# Recognition of the Sigma D regulator by a minibinder

The target was the Sigma D regulator from the Alteromonas/Salinimonas group.

Target sequence: MLNKLEQLQDKWGGHSATIDHWLQARQQLLIQYCELIGLRQTAPCLPEQHQVTQFCNLLMDYLSAGHFEVYDILVSDDNRGTALKHDVYPQLARITDEALSFNDAFATELQVADSSRFDQQLAALGETLEDRFALEDRLINHMLEQHGAQSIQQAQQAKTD

Starting binder sequence: YIENQIKLVFVYIADLAKELPPLRGKAEEALEDYKKYKGDEDKLEEVGRDYLLALADYMEKNGITSKPFSVTPETALRLFKYFIKKAKEEKAAQ

Predicted complex (target, then binder):
Amino acid sequence: MLNKLEQLQDKWGGHSATIDHWLQARQQLLIQYCELIGLRQTAPCLPEQHQVTQFCNLLMDYLSAGHFEVYDILVSDDNRGTALKHDVYPQLARITDEALSFNDAFATELQVADSSRFDQQLAALGETLEDRFALEDRLINHMLEQHGAQSIQQAQQAKTD
Amino acid sequence: YIENQIKLVFVYIADLAKELPPLRGKAEEALEDYKKYKGDEDKLEEVGRDYLLALADYMEKNGITSKPFSVTPETALRLFKYFIKKAKEEKAAQ
């Protein structure tokens, strides 16, 4: 996936930095999620507040970049793109509301009394993020299929010269 | 980054307003307000909130979903407040 996107990013000039930044945010979000889960499994105490706040900030940044910058870049203005939007966008909106609830609960103050609730909601968020990434991957694949076909056609035309 | 995200919320407001005929005139106003108040986070927060609440209210009263968009105006407002807060924090740290 990443190598294929890198090839199209050189061709997609005006959007490559935006998409690259967004995918880097996804990677960092996953790394930080795994660190939080790992800490809960190996240490009996809650994570430090700044770790939870940093994770929530990455989450907000990732969600916002998707909704306001990236999704419409990935989806074409034709009937296929419109159908994809109608199927995917409502689910992305619902998932964002769920993620914002996690941020509201834990981003500014995590208390010892919240330990069981934090663990439950962190695990639920992981499942929510997996669902979100699958939806976003459908958008990414839509873009790659369109531009991959164009690149193959252009390479075949160059060979006939 | 944060300044660009605030701009994109105003683009969202304009795009959604264009899809809601009684509010279509607000699309140009929203973009002009962003240009006018760029750099004034308190004013951007005020006008952006008012636009998003007006969009949310109209859609709720008429049973309209934000189906062509990946967020509702209510959710966009929550993300907007986050970025306004971050922008104010960056200025205070200077």
């Amino acid at each position: 996936m990443l190598n294929k996107l890198e090839q199209l990013q050189d061709k997609w000039g005006g959007h490559s930095a935006t998409i690259d930044h967004w995918l880097q945010a996804r990677q960092q979000l996953l790394i930080q999620y795994c660190e939080l889960i790992g800490l809960r499994q190996t240490a009996p105490c809650l994570p430090e507040q700044h770790q939870v706040t940093q994770f929530c900030n990455l989450l907000m940044d990732y969600l916002s970049a998707g909704h306001f910058e990236v999704y419409d870049i990935l989806v074409s203005d034709d009937n296929r793109g419109t159908a994809l939007k109608h199927d995917v966008y409502p689910q992305l909106a619902r998932i964002t509301d769920e993620a914002l609830s996690f941020n509201d609960a834990f981003a500014t103050e995590l208390q010892v009394a919240d330990s069981s609730r934090f663990d439950q909601q962190l695990a639920a968020l992981g499942e929510t993020l997996e669902d979100r990434f699958a939806l976003e991957d459908r958008l990414i694949n839509h873009m790659l299929e369109q531009h991959g076909a164009q690149s193959i056609q252009q390479a075949q035309q160059a060979k006939t010269d | 980054y944060i300044e660009n995200q605030i701009k994109l919320v105003f683009v969202y407001i304009a795009d959604l307003a264009k899809e809601l005929p009684p509010l279509r005139g607000k699309a140009e106003e929203a973009l002009e307000d962003y240009k006018k108040y760029k750099g004034d986070e308190d004013k951007l927060e005020e006008v952006g909130r008012d636009y998003l609440l007006a969009l949310a209210d109209y859609m709720e009263k008429n049973g309209i979903t934000s189906k062509p968009f990946s967020v509702t105006p209510e959710t966009a407002l929550r993300l907007f407040k986050y970025f306004i807060k971050k922008a104010k924090e960056e200025k205070a740290a200077q």

All structures and binding outcomes here were predicted from models of the complex, not measured.

## The binder's loop and helix 4

The first design carried the replacement S70N in a binder loop, where serine had hydrogen-bonded to target H67 through both backbone and side chain and rested against target Y71 and Y89. It was predicted to bind more weakly than the parent sequence, meaning the best design so far. Asparagine still bonded to H67 but lost Y71, suggesting that the larger side chain fitted less neatly.

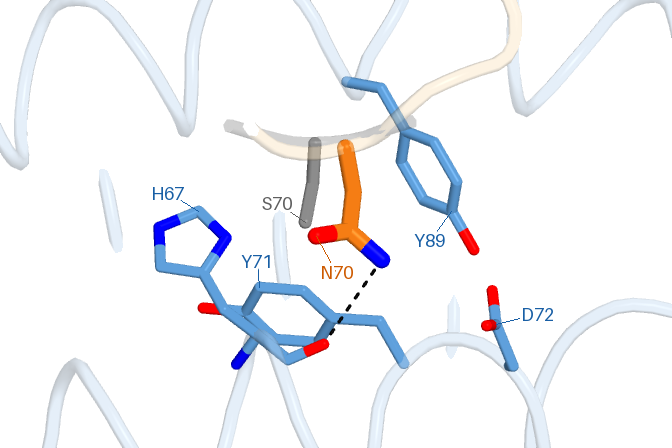
S70N is shown with the old side chain in gray, the new one in orange, and target H67, Y71, D72 and Y89 in blue. Throughout, dashed lines are the polar contacts of just the one model drawn; the description keeps to bonds found in a majority of the models.

In helix 4, R78K replaced an arginine that lay against target L100 and formed a salt bridge with target D104. Predicted binding was essentially unchanged, and the parent sequence was kept. Lysine held the L100 contact without the bridge, so that particular ion pair appeared dispensable.

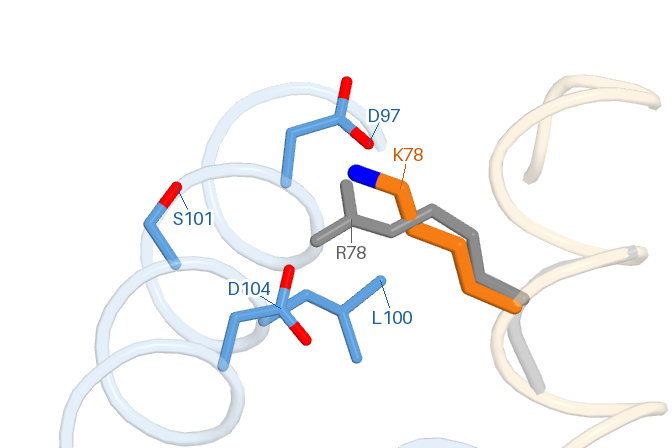
R78K is shown with target D97, L100, S101 and D104.

The next design combined L8F in helix 1 with V71E in the loop. Both original residues touched target F68, and the valine also met target H67. Predicted binding was far weaker, and the binder could not be placed reliably. A carboxylate beside an aromatic face may have been costly, or the added ring may have crowded the site.

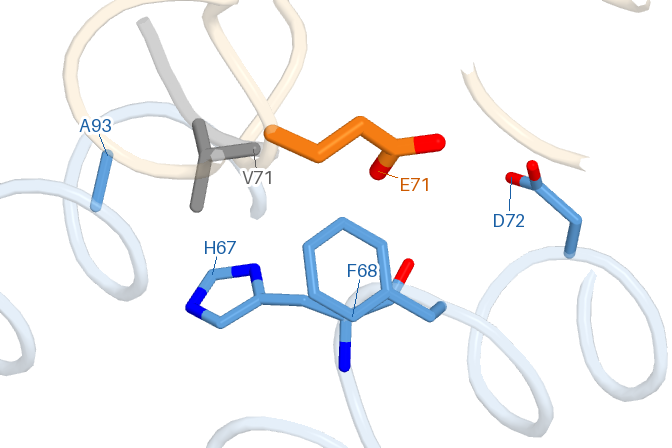
V71E is shown with target H67, F68, D72 and A93.

S70I put isoleucine in place of the serine that bonded to target H67. This design was predicted to bind much more weakly, and its position on the target was uncertain. Isoleucine is branched and cannot make a side-chain hydrogen bond, which could explain why it cost more than asparagine had.

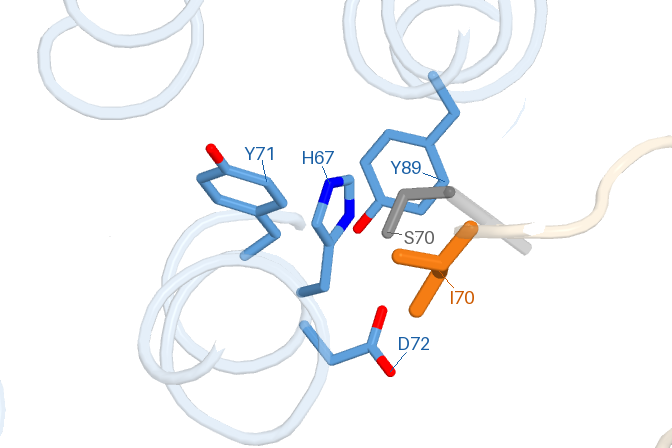
S70I is shown with target H67, Y71, D72 and Y89.

T75V and L79V were made together in helix 4. The threonine had touched target T96 and hydrogen-bonded to target D97, while the leucine had leaned on target F68. Weaker binding was predicted. Binder V75 only grazed the target, V79 met target M60 instead of F68, and binder A76 also lost F68. The missing hydroxyl, the reduced cover on the ring, or both could have been responsible.

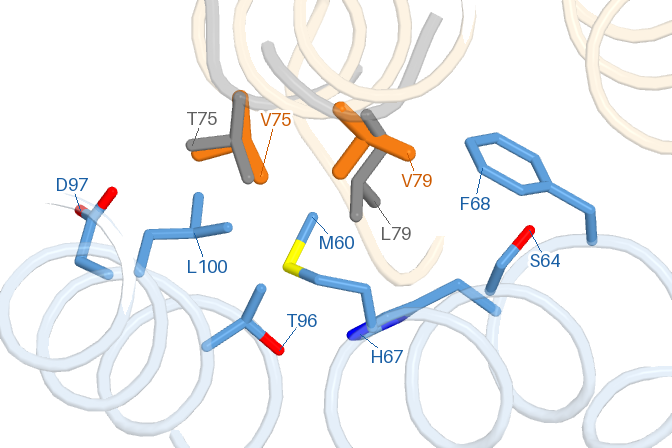
T75V and L79V are shown with target M60, F68, T96, D97 and L100.

Another design paired R78L with L79D, changing the arginine that met target L100 and D104 and the leucine beside target F68. It was predicted to bind far more weakly, with no dependable arrangement of the complex. Removing a positive charge near target acids and placing a carboxylate in nonpolar surroundings were both plausible causes.

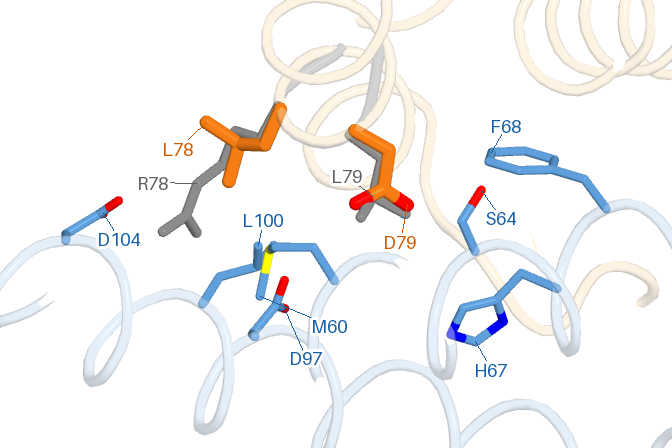
R78L and L79D, laid onto the earlier design's pose, are shown with target M60, F68, D97, L100 and D104.

A76F enlarged a helix 4 alanine whose methyl group sat against target F68. Predicted binding fell sharply. No trustworthy model of the contacts emerged, but there was probably too little room for a phenyl ring.

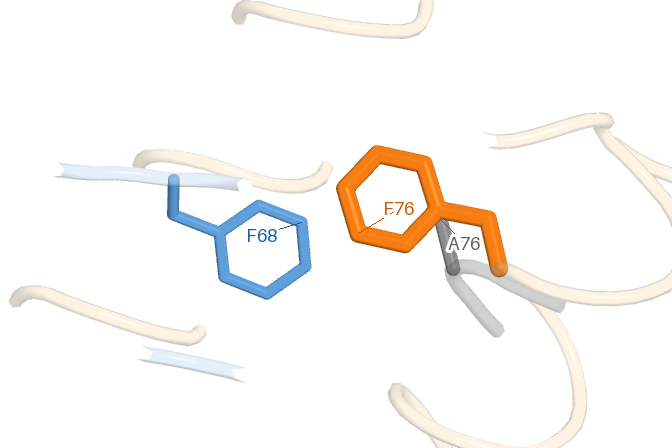
A76F is shown with target F68.

## Around target N57, D104 and H67

Farther along helix 4, K86Y replaced a lysine that only brushed target N57. The design was predicted to bind more weakly. Tyrosine made the same glancing approach, so the contacts did not explain the loss.

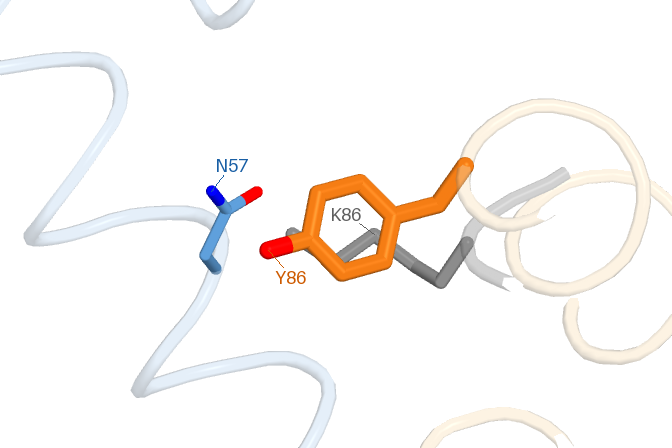
K86Y is shown with target N57.

R78M exchanged the arginine at target L100 and D104 for a flexible, uncharged side chain. The prediction was for weaker binding. Methionine kept L100 and lost the salt bridge, although binder K86 gained one with target D61. Because lysine had lost the same bridge without penalty, positive charge near this acidic patch seemed to matter more than a specific pairing.

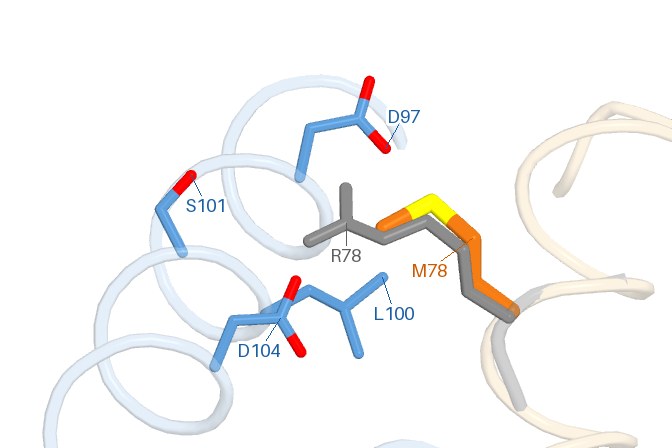
R78M is shown with target D97, L100, S101 and D104.

In the loop, V71R replaced the valine lying against target H67 and F68. This design was predicted to bind more weakly, even though arginine retained both contacts and added a hydrogen bond to the H67 backbone. The cost of drawing a large charged group partly out of water may have exceeded the value of that bond.

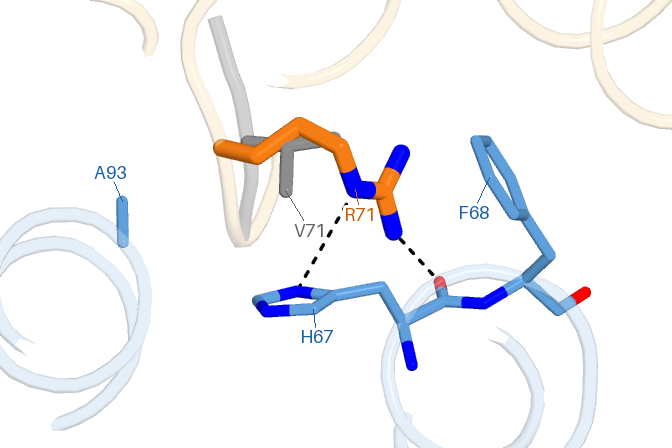
V71R is shown with target H67, F68 and A93.

## The target helices bearing S64 and D97

Q5K and L79H changed a helix 1 glutamine that hydrogen-bonded to target S64 and the leucine on target F68. Predicted binding stayed about level, and neither replacement was carried forward. Lysine kept the S64 bond and formed a salt bridge with target E69, while histidine touched target L63, S64, F68 and L100. Burying a polar ring may have offset the new contacts, though the separate effects were unknown.

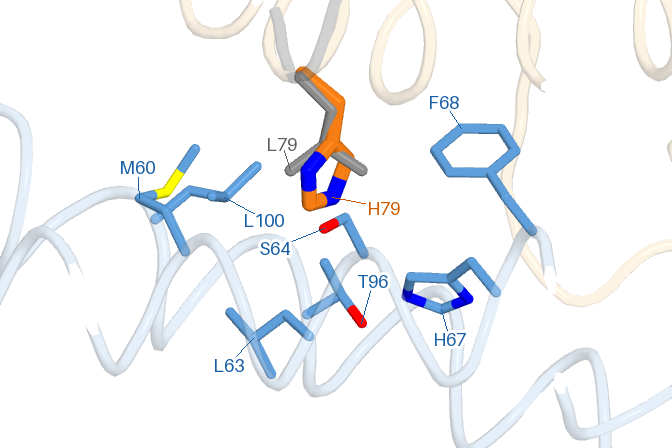
L79H is shown with target L63, S64, F68 and L100.

T75E lengthened the helix 4 residue that touched target T96 and bonded to target D97. The design was predicted to bind much more tightly and became the parent sequence. Glutamate lay along target T96 and L100 and hydrogen-bonded to the D97 backbone, despite the nearby like charge. Binder S70, R78 and L79 gained contacts with target L92, S101 and M60, respectively, while binder Y82 lost its bond to target N57. The longer polar side chain probably seated the helix well enough to outweigh the repulsion.

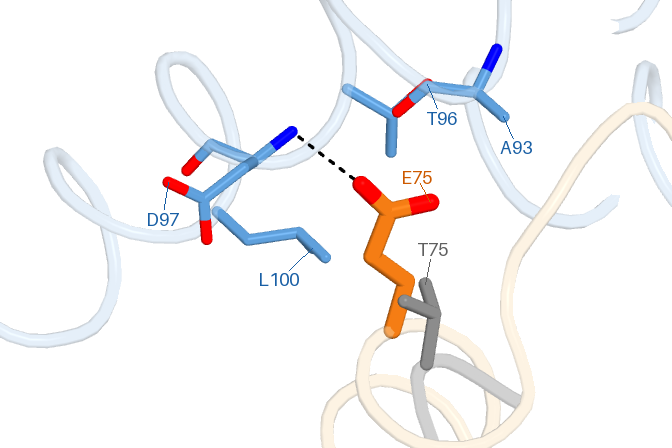
T75E is shown with target A93, T96, D97 and L100.

On that background, P68K replaced a loop proline resting on target H86, and F83L replaced a helix 4 phenylalanine touching target S64. Tighter binding was predicted, and both replacements joined the parent sequence. Lysine only skimmed target K85, H86 and Y89, while leucine kept S64. Binder K67 picked up H86, binder Q5 lost its S64 bond, and binder V71 left target F68. A freer loop or a smaller residue at position 83 may have eased the fit, but neither was tested alone.

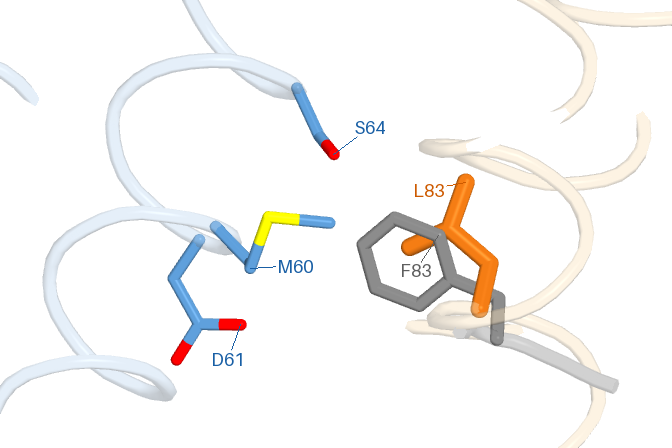
F83L is shown with target M60, D61 and S64.

## The surfaces around target F68 and T96

Q5E and V9I both fell in helix 1, where the glutamine now bonded to target E69 and the valine touched target F68. The design was predicted to bind about as tightly as the parent sequence, which was retained. Isoleucine stayed on F68, and glutamate lay against target S64 and E69, bringing like charges together. Binder V71 regained F68 as A76 lost it, and binder E74 neared target D97. Small gains and losses may have canceled.

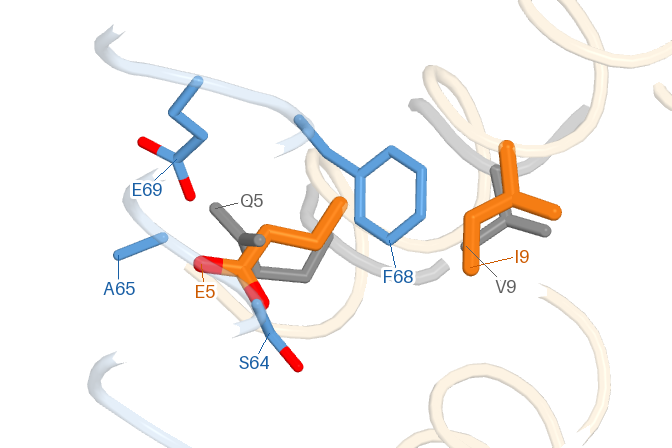
Q5E and V9I are shown with target S64, A65, F68 and E69.

Y12F removed the hydroxyl from a helix 1 tyrosine on target F68, while L79Y enlarged the leucine among target M60, F68 and L100. Much weaker binding was predicted. Binder F12 kept F68, and Y79 spread onto target L63, S64 and T96 and hydrogen-bonded to target H67. However, binder E75 lost its bond to the target D97 backbone, and binder L83 lost S64. The bulky ring may have displaced helix 4, although a cost from Y12F could not be excluded.

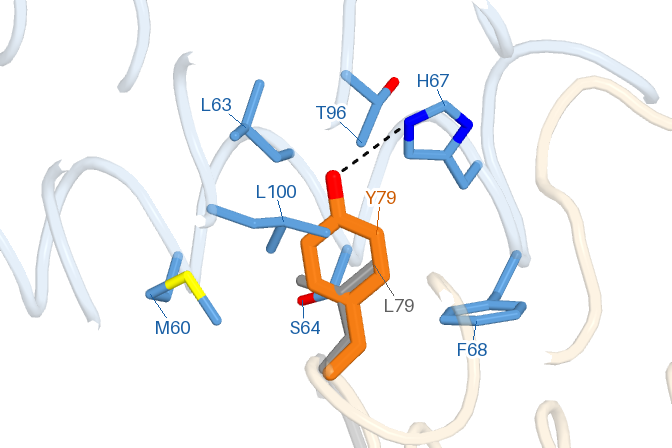
L79Y is shown with target M60, L63, S64, H67, F68, T96 and L100.

A54E altered a helix 3 alanine with no lasting target contact, and E75Q neutralized the glutamate at target T96, D97 and L100. Predicted binding changed little, so the parent sequence stood. Binder E54 likewise found no steady partner. Glutamine kept T96 and L100 and hydrogen-bonded to D97 and the target A93 backbone. Unless A54E masked a difference, length and hydrogen bonding appeared more important than charge at position 75.

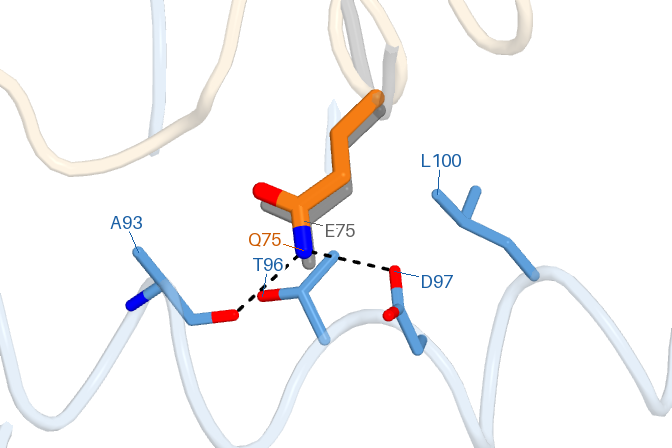
E75Q is shown with target A93, T96, D97 and L100.

## The interface as a whole

The best design carried T75E, P68K and F83L and was predicted to bind far more tightly than the starting binder, with a confidently modeled interface.

Final binder sequence: YIENQIKLVFVYIADLAKELPPLRGKAEEALEDYKKYKGDEDKLEEVGRDYLLALADYMEKNGITSKKFSVTPEEALRLFKYLIKKAKEEKAAQ

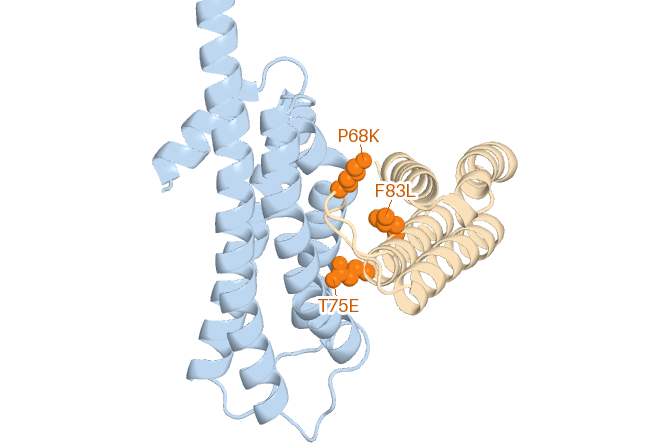
The final complex is shown with the target in pale blue, the binder in pale orange, and the side chains that differ from the start as orange spheres.

The predictions favored a close nonpolar fit around target F68, supplied by binder L8, V9, Y12, a small A76 and a medium-sized L79. In the loop they favored a small hydrogen-bonding S70 and a compact, uncharged V71 against target H67. On helix 4 they favored a long polar residue at 75, reaching target T96 and L100, and a positive one at 78, near target D97 and D104. Binder Y82 and K86 added polar contacts with target D61, and binder K68 and L83 were favored as a pair.

The predictions disfavored larger side chains at binder positions 70 and 76, charge at 71, loss of charge at 78 and tyrosine at 86. Valine, aspartate and tyrosine at 79 also fared poorly, though always alongside another replacement. Overall, side chains that fitted their sites appeared to serve better than those that merely touched more of the target.